# Design review: an antibody Fv against a DUF2867 domain-containing protein from Rhodoblastus

## The site and the starting sequence

The most distinctive residue of this site is an arginine on an exposed strand, sitting directly beside a glutamate. A binder that settles here must satisfy two opposite charges side by side, while the surface around them is mostly proline, phenylalanine, valine and glycine. The target is a DUF2867 domain-containing protein from Rhodoblastus, and the binder is an antibody Fv made of a heavy chain (HC) and a light chain (LC). The structures here are computer models, and the outcomes are likewise computed predictions, not measured binding.

Target sequence: MGRLQGNRAVCVAPPAACGAALPGHDFADCYEIAVAPDLDAPEAVRRIFANPPRWAAMLMDLRDALVGPFGLKPAPSTGFPVISERPDEVVLGFDDTHLDFRIVARVAGGRATLTTLVRRHNIWGRLYLAAVTPFHRRIARAFAERMA

Starting binder, HC then LC: VH: EVQLQESGPSLVKPSQTLSLTCSVTGDYYFFFSYSWIRKFPGNKLEYMGYIDARGKTLYHPSLKSRISITRDTSKNQHYLQLSSVTTEDTATYYCANQFLYYWGEGTLVTVSA VL: DIVLTQSPATLSVTPGDSVSLSCRASQSVENLLHWYQQKSHESPRLLIKYASKLVSGIPSRFSGSGSGTDFTLSINSVETEDFGMYFCQQRFSLPWTFGGGTKLEIK

Predicted starting complex, target first:
Amino acid sequence: MGRLQGNRAVCVAPPAACGAALPGHDFADCYEIAVAPDLDAPEAVRRIFANPPRWAAMLMDLRDALVGPFGLKPAPSTGFPVISERPDEVVLGFDDTHLDFRIVARVAGGRATLTTLVRRHNIWGRLYLAAVTPFHRRIARAFAERMA
Amino acid sequence: EVQLQESGPSLVKPSQTLSLTCSVTGDYYFFFSYSWIRKFPGNKLEYMGYIDARGKTLYHPSLKSRISITRDTSKNQHYLQLSSVTTEDTATYYCANQFLYYWGEGTLVTVSA
Amino acid sequence: DIVLTQSPATLSVTPGDSVSLSCRASQSVENLLHWYQQKSHESPRLLIKYASKLVSGIPSRFSGSGSGTDFTLSINSVETEDFGMYFCQQRFSLPWTFGGGTKLEIK
Repeated sequence: MGRLQGNRAVCVAPPAACGAALPGHDFADCYEIAVAPDLDAPEAVRRIFANPPRWAAMLMDLRDALVGPFGLKPAPSTGFPVISERPDEVVLGFDDTHLDFRIVARVAGGRATLTTLVRRHNIWGRLYLAAVTPFHRRIARAFAERMA
Repeated sequence: EVQLQESGPSLVKPSQTLSLTCSVTGDYYFFFSYSWIRKFPGNKLEYMGYIDARGKTLYHPSLKSRISITRDTSKNQHYLQLSSVTTEDTATYYCANQFLYYWGEGTLVTVSA
Repeated sequence: DIVLTQSPATLSVTPGDSVSLSCRASQSVENLLHWYQQKSHESPRLLIKYASKLVSGIPSRFSGSGSGTDFTLSINSVETEDFGMYFCQQRFSLPWTFGGGTKLEIK
């Protein structure tokens, strides 16, 4: 592995294949980063959640505090179930009353992508996503960078 | 690096419940699923089941009536209970991470009168 | 309930020999097959993931091939530290299953 100093995740269009993880999604974003050519998607997922940055954990806690009084339960407080697992793709997520949520980690050709997909069911799901959007970009980018 | 360590009694009498603990360091435990595997005398490996980050379990069908896997995220620990054991449950028991990339050292449990 | 059948059950060789170990699945597992090594008094160690991808830190004398139902682990020029048990494991469908193992022993 060469020096990756300055290796930052870049916002890119979600890979077309990711749509199958959540048909009918109405929100998507994607961050891409250079990774070692021998990385597989299961190990990339482990890196995302191993020893998360303190600031990311604090932002997740702040998000939970802001949305908790409105009955909008944050899913990450109990973790993300793996929905599917392949050498080049792991899908995590859950379905909820207000929204369905997927994280898709893909690895190919020395590049890794982390895609977030959301399908909102009602006004409360829309309010939740609106409330967390200011935090999401920083968290998603940081998680994508942990794959490297 | 993630490390897993099994602990518990090495000798259990028939008809009792086998109870083991897996302690995990090096991962943010709260996000991950963990598995139990056992290796019988004669080198046969059997996947026993897993517990996911939300506490949901999946068990090997042959063990479903006797097995219970639980977790205590505040202690970074998860537990295996296997009830009504017989001498055929004598094995080395391993815990492993979600993808079976990282395994504990294993603990031999002998079931004998 | 995917059955993995490994052959031979025991393989006796002299250091320096090249060997191939077979794993056959009862149905296609695509490339979702891993190979593990277990030496005496140690835990299983992952050698090959996804049929053919060598794990970082594993000597290059190990290689894997195959897809679908027939898989091979090859060791080019066996060294003394390679003796032990070898297991294949599938991750195509639950429950995850292991092969019965091949014992690699000194002749």

Numbering runs sequentially along each chain as shown, not by an antibody scheme. Binder residues carry the label HC or LC; all others belong to the target.

The distinctive pair is E85 and R86. In the starting model, LC R91 formed a salt bridge with E85 and LC E30 formed one with R86, so each target charge met its opposite. Nearby, LC K49 paired with D40. The heavy chain covered the greasier ground: CDR-H1 lay over F49, P52 and the loop at P76 and S77, CDR-H2 reached G79, T78 and P81, and CDR-H3 covered P42, V82 and E85. HC D27 added a salt bridge with R46.

## The D40 corner and the P52 edge

The first mutant combined HC R54K and LC K49Q. HC R54, in CDR-H2, had rested against T78 and P81. LC K49, a framework residue, had held D40 through a salt bridge. With R54K + K49Q present, the binder's hold on the target was predicted to loosen, so the parent sequence stayed as it was. Neither new side chain settled into a position the model was sure of. One likely factor is that glutamine carries no charge to pair with D40, though the two swaps were never separated.

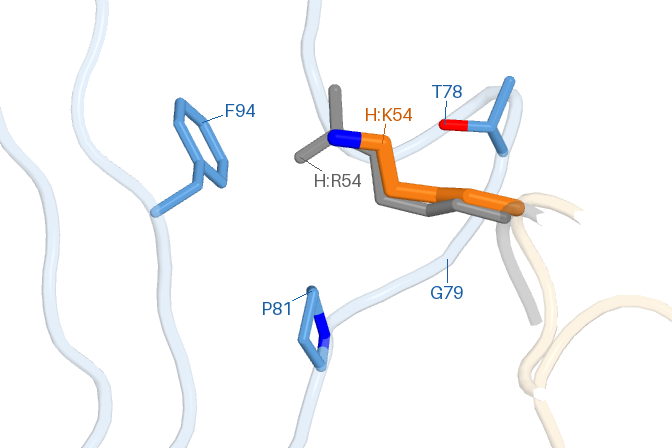
HC R54K, with the new side chain in orange laid onto the earlier pose, the old one in gray, and target residues T78, G79, P81 and F94 in blue. In every panel, a dashed line is a polar contact in that particular model; some don't hold up in repeat predictions, and the text doesn't count them.

The next mutant paired two CDR-H1 swaps, HC Y28F and HC F31R. HC Y28 had lain against P52, and HC F31 against F49. For the Y28F + F31R mutant, the predicted binding affinity declined, and the parent sequence was kept. The new contacts could not be placed with confidence. A plausible reason is that arginine brought a positive charge to a spot where a phenylalanine had met another phenylalanine, but the share owed to Y28F is unknown.

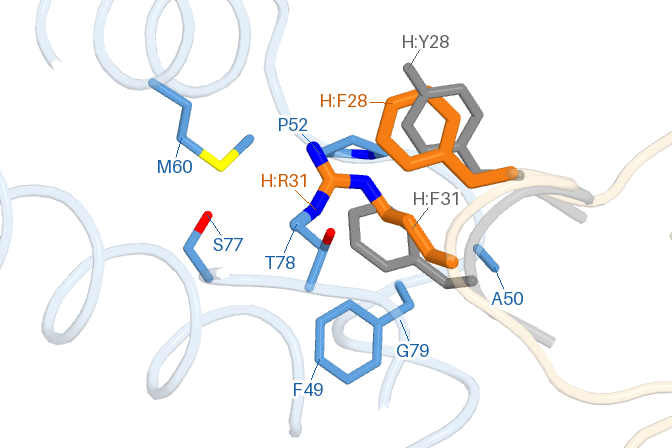
HC Y28F and HC F31R, shown with target residues F49, A50, P52, M60, S77, T78 and G79.

HC Y28M then came together with LC E30T. The tyrosine was again the one covering P52, while LC E30, in CDR-L1, supplied the salt bridge to R86. When it came to Y28M + E30T, binding to the target was expected to get worse, and the parent sequence did not change. The model gave no dependable placement for either replacement. Threonine has no charge to offer R86 and methionine has no aromatic ring to lay on P52; either loss could have contributed.

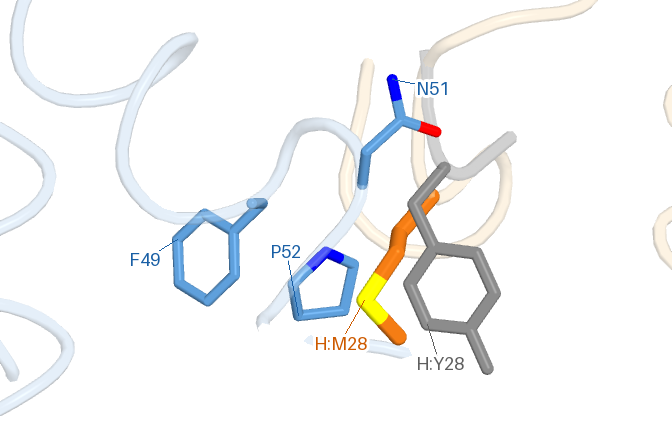
HC Y28M, shown with target residues F49, N51 and P52.

Another mutant joined HC Y28F to HC Y102F. HC Y102, in CDR-H3, had its ring against R46. Bearing these two swaps, the binder was modelled as binding the target less strongly, and the parent sequence carried on. Where the new rings would rest was left uncertain. Each swap removed only a hydroxyl and kept the ring, which suggests that at least one of those polar groups mattered, without showing which.

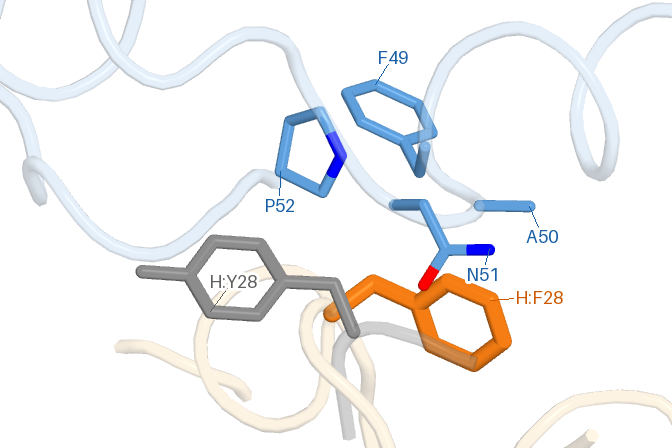
HC Y28F, shown with target residues F49, A50, N51 and P52.

HC D52F and HC Y101L were tried together. HC D52, in CDR-H2, made only a glancing contact with P81. HC Y101, in CDR-H3, did more: it hydrogen-bonded to D40 and lay against both D40 and P42. The D52F + Y101L mutant was scored, and the computed verdict was detrimental; the parent sequence stood. Neither new residue had a trustworthy pose. Leucine's side chain cannot hydrogen-bond to D40, which probably counted, although the new phenylalanine at position 52 may have contributed too.

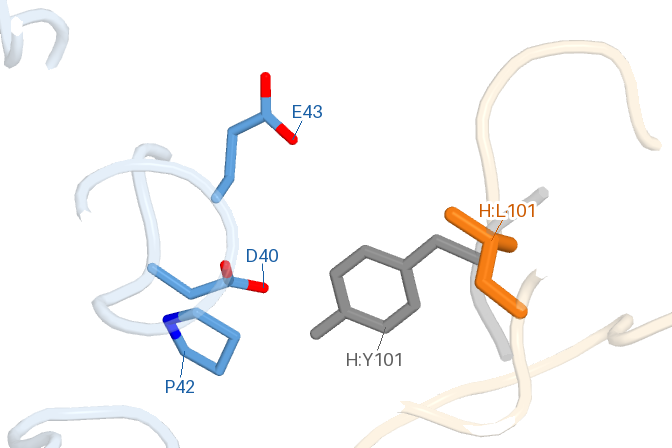
HC Y101L, shown with target residues D40, P42 and E43.

## The G79 loop

HC A53F was made alone. HC A53 sits in CDR-H2, where its small side chain touched G79. Provided A53F was present, the binder's hold on the target was predicted to loosen, so alanine stayed in the parent sequence. The phenylalanine could not be placed reliably. Its bulk is the likeliest problem, since it had to fit where a single methyl group had been.

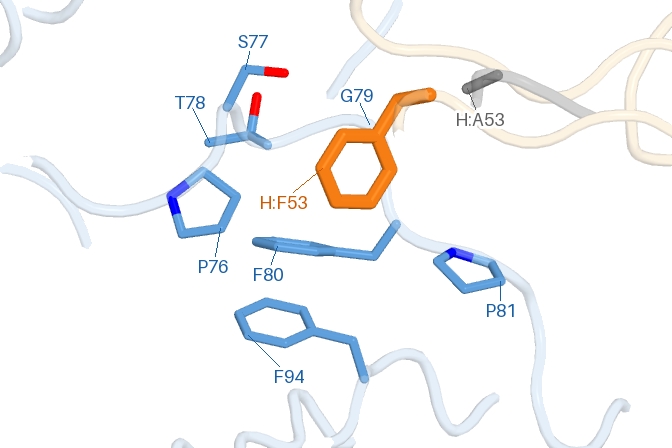
HC A53F, shown with target residues P76, S77, T78, G79, F80, P81 and F94.

The same alanine was next changed to proline, HC A53P, alongside LC L94R. LC L94, in CDR-L3, had made no steady contact with the target. For the A53P + L94R mutant, the predicted binding affinity improved, and both swaps entered the parent sequence. HC P53 kept the contact with G79 and added P81, while HC F31 also came to rest on G79. LC R94 only grazed V82. A compact, nonpolar proline suits this glycine and proline surface, so it may explain the gain, but the arginine's share was not isolated.

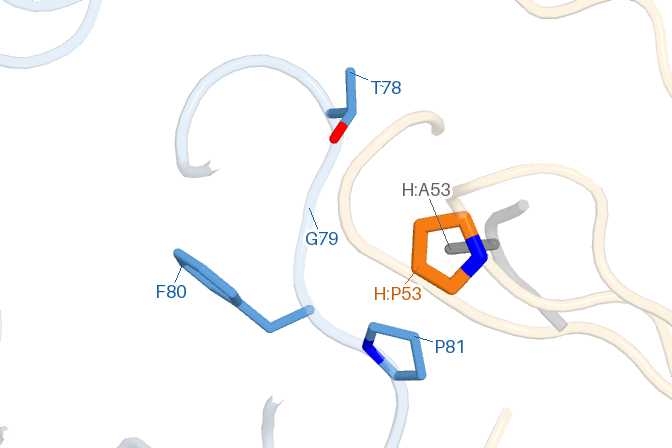
HC A53P, shown with target residues T78, G79, F80 and P81.

HC P53L was then combined with HC D27E. The proline was touching G79 and P81. HC D27, in CDR-H1, was in this model only brushing A50, rather than holding the salt bridge to R46 seen at the start. When it came to D27E + P53L, binding was expected to get much worse, and the parent sequence kept aspartate and proline. Neither replacement was confidently positioned. Leucine is bulkier than proline and glutamate is longer than aspartate, so size may have hurt at either position.

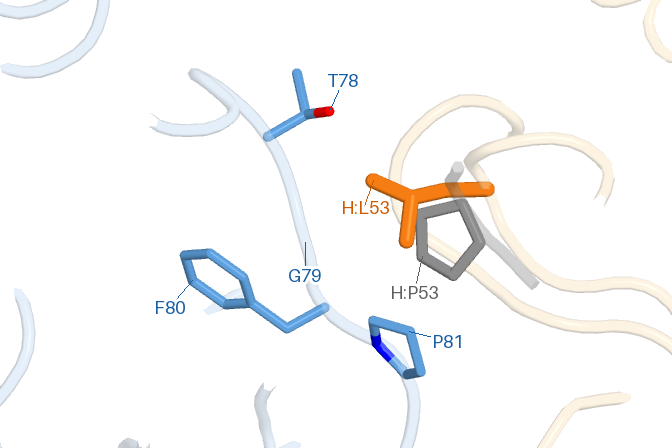
HC P53L, shown with target residues T78, G79, F80 and P81.

## The E85 and R86 strand

LC Y50N was tested by itself. LC Y50, in CDR-L2, was hydrogen-bonded to E85 and lay over R86 and P87, serving both halves of the charged pair. Bearing Y50N, the binder was predicted to bind the target much less strongly, and the tyrosine stayed in the parent sequence. The asparagine had no firm placement. It is polar but small and has no ring, so it probably could not cover the same surface.

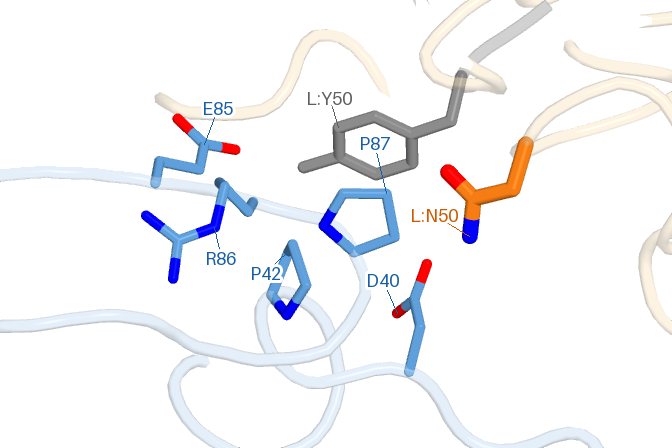
LC Y50N, shown with target residues D40, P42, E85, R86 and P87.

LC E30Y was also a single swap, at the residue that had formed the salt bridge with R86. The E30Y mutant was scored, and the computed verdict was detrimental; glutamate remained in the parent sequence. The tyrosine's position was unresolved. It could offer R86 a ring but no negative charge, which is the simplest explanation for the loss.

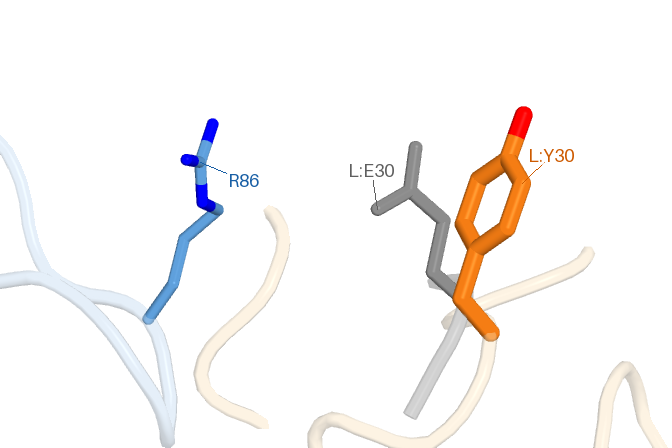
LC E30Y, shown with target residue R86.

HC R54V and HC F99I came as a pair. HC R54 was lying against P81. HC F99, in CDR-H3, filled the space between P42, V82 and E85. With R54V + F99I present, the binder's hold on the target was predicted to loosen greatly, so neither swap was carried forward. The model was unsure of both new side chains. Valine is shorter and uncharged, and isoleucine lacks the aromatic ring; the result does not say which change cost more.

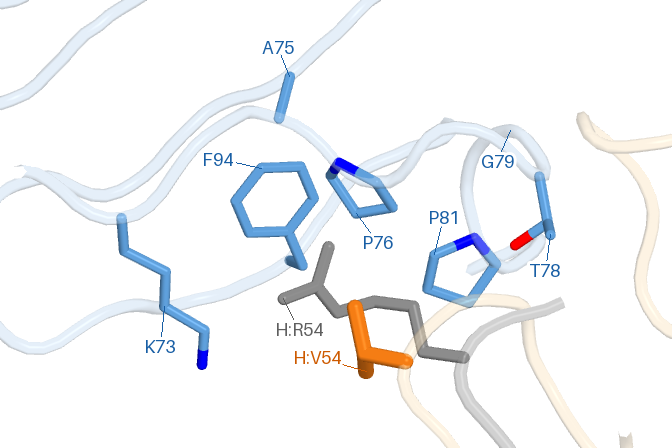
HC R54V, shown with target residues K73, A75, P76, T78, G79, P81 and F94.

LC Y50N returned, this time with HC F32P. HC F32, in CDR-H1, had its ring against F49, and LC Y50 still held E85, R86 and P87. For the F32P + Y50N mutant, the predicted binding affinity declined sharply, and the parent sequence was unchanged. No reliable new contacts emerged. Y50N alone had already brought a large predicted loss, so this mutant says little about F32P.

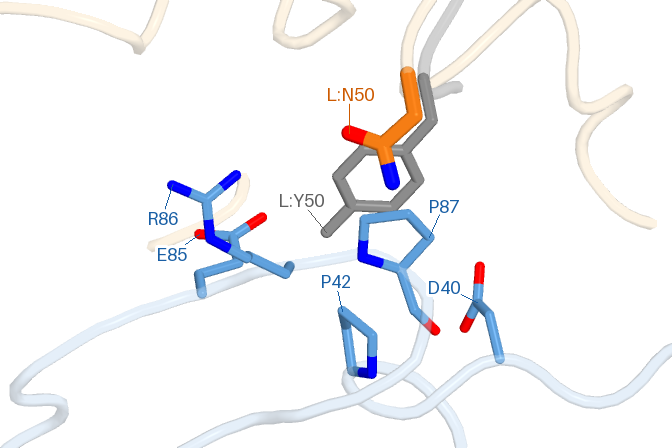
LC Y50N, laid onto the earlier pose, with target residues D40, P42, E85, R86 and P87.

## The S77 to G79 stretch and the V82 patch

HC F30L was joined by LC L32M. HC F30, in CDR-H1, had rested on S77 and T78, while LC L32, in CDR-L1, had lightly touched E85, R86 and P87. When it came to F30L + L32M, binding was expected to get better, and both swaps joined the parent sequence. HC L30 sat on T78 and its backbone hydrogen-bonded with the backbone of G79. LC M32 made fuller contact with E85 and R86, and HC F31 now reached T78. Methionine's longer, flexible side chain may have helped on the strand, but the two contributions cannot be divided.

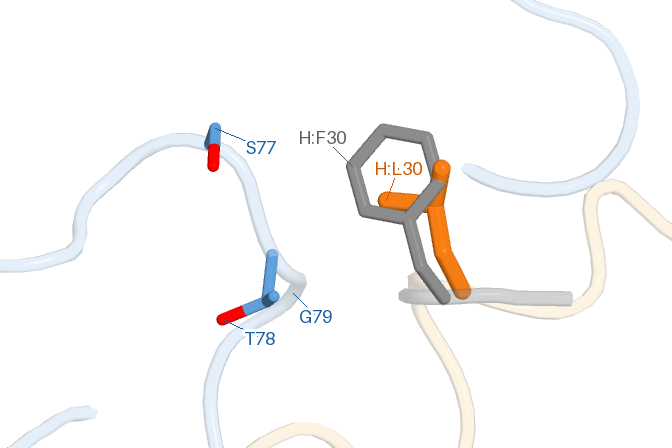
HC F30L, shown with target residues S77, T78 and G79.

HC Y28L and HC F99Y followed. HC Y28 lay on P52, with its backbone hydrogen-bonded to that of A50. HC F99 was in contact with P42, V82, E85 and V90. Bearing Y28L + F99Y, the binder was predicted to bind the target much less strongly, and the parent sequence was retained. Neither new side chain was placed with confidence. The tyrosine added a polar hydroxyl among largely nonpolar neighbors, and the leucine removed a ring from P52; either may have done the damage.

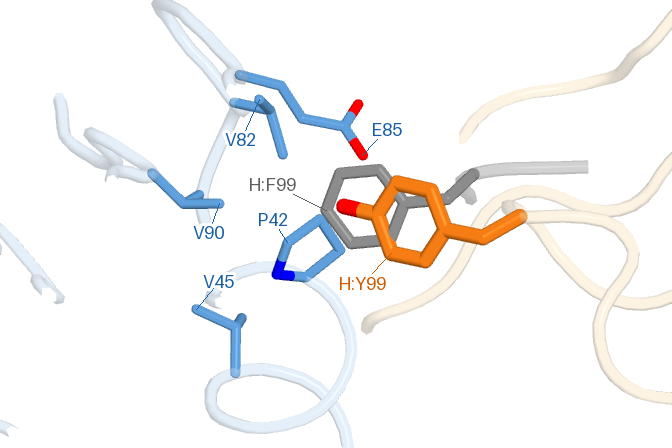
HC F99Y, shown with target residues P42, V45, V82, E85 and V90.

HC Q98Y was made alone. HC Q98, in CDR-H3, had lain against V82. The Q98Y mutant was scored, and the computed verdict was beneficial, so tyrosine entered the parent sequence. HC Y98 stayed on V82, and HC Y102 gained a hydrogen bond to E43. An aromatic ring offers valine more nonpolar surface than glutamine does, which probably accounts for some of the gain.

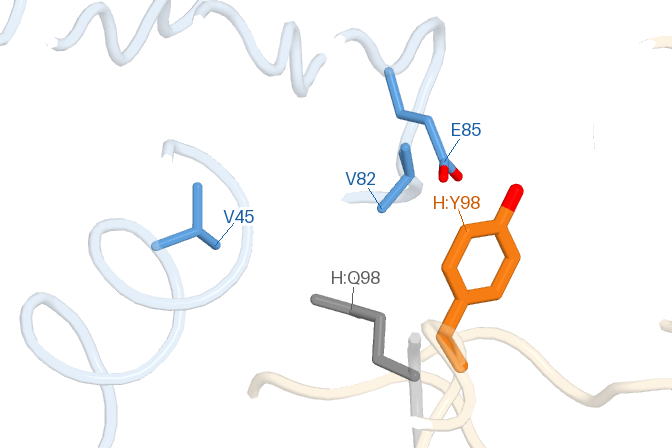
HC Q98Y, shown with target residues V45, V82 and E85.

HC F99G was paired with LC N31T. HC F99 was touching P42, E85 and V90, and LC N31, in CDR-L1, barely reached P87. With F99G + N31T present, the binder's hold on the target was predicted to loosen greatly, and the parent sequence kept both original residues. HC G99 had no steady contact, while LC T31 touched P87 as faintly as before. HC D27 also lost its salt bridge with R46, and the backbone hydrogen bond between HC Y28 and A50 disappeared. The missing phenylalanine side chain is the likelier cause, though the pair was not split.

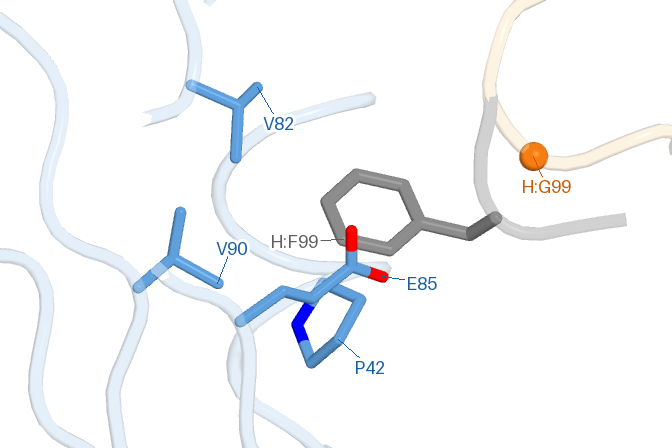
HC F99G, shown with target residues P42, V82, E85 and V90.

## The complete complex

The best design overall was the parent sequence that came out of the Q98Y swap. It carried HC F30L, A53P and Q98Y with LC L32M and L94R, and was predicted to bind far better than the starting sequence.

Final binder, HC then LC: VH: EVQLQESGPSLVKPSQTLSLTCSVTGDYYLFFSYSWIRKFPGNKLEYMGYIDPRGKTLYHPSLKSRISITRDTSKNQHYLQLSSVTTEDTATYYCANYFLYYWGEGTLVTVSA VL: DIVLTQSPATLSVTPGDSVSLSCRASQSVENMLHWYQQKSHESPRLLIKYASKLVSGIPSRFSGSGSGTDFTLSINSVETEDFGMYFCQQRFSRPWTFGGGTKLEIK

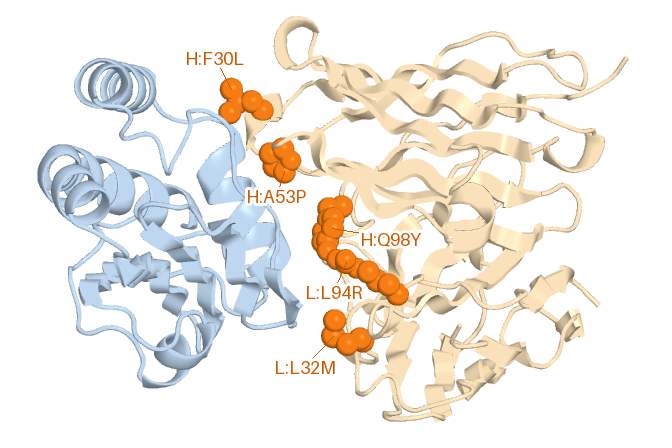
The whole final complex, with the target in pale blue, the binder in pale orange, and the side chains that differ from the start as orange spheres.

## What this target wants from a binder

The predictions favored an aromatic residue at the center of CDR-H3. HC F99 lay on P42, E85 and V90, and isoleucine, tyrosine and glycine there all came with large predicted losses, though always beside a second swap. Next to it, HC Y98 suited V82 better than glutamine did, a result from a single swap.

On the charged strand, LC Y50 had the clearest support: it hydrogen-bonded to E85 and covered R86 and P87, and asparagine alone was heavily penalized. LC R91 met E85 with opposite charge and was never varied. Glutamate at LC 30 was favored over tyrosine, yet its contact with R86 was absent from the final model, so the salt bridge may not be the whole story.

Around G79, the predictions favored a compact residue at HC 53. Proline came with a gain, phenylalanine alone with a loss, and leucine with a large loss in company with D27E. At HC 28, phenylalanine, methionine and leucine all appeared in weaker mutants, which favors keeping tyrosine over P52, although no swap there was tested alone.

Keeping LC K49 and HC Y101 near D40, and HC D27 near R46, is sensible but less certain, because changes at those positions were always paired. The things to avoid are bulk against G79, loss of the ring at LC 50, and, more tentatively, a positive charge facing F49.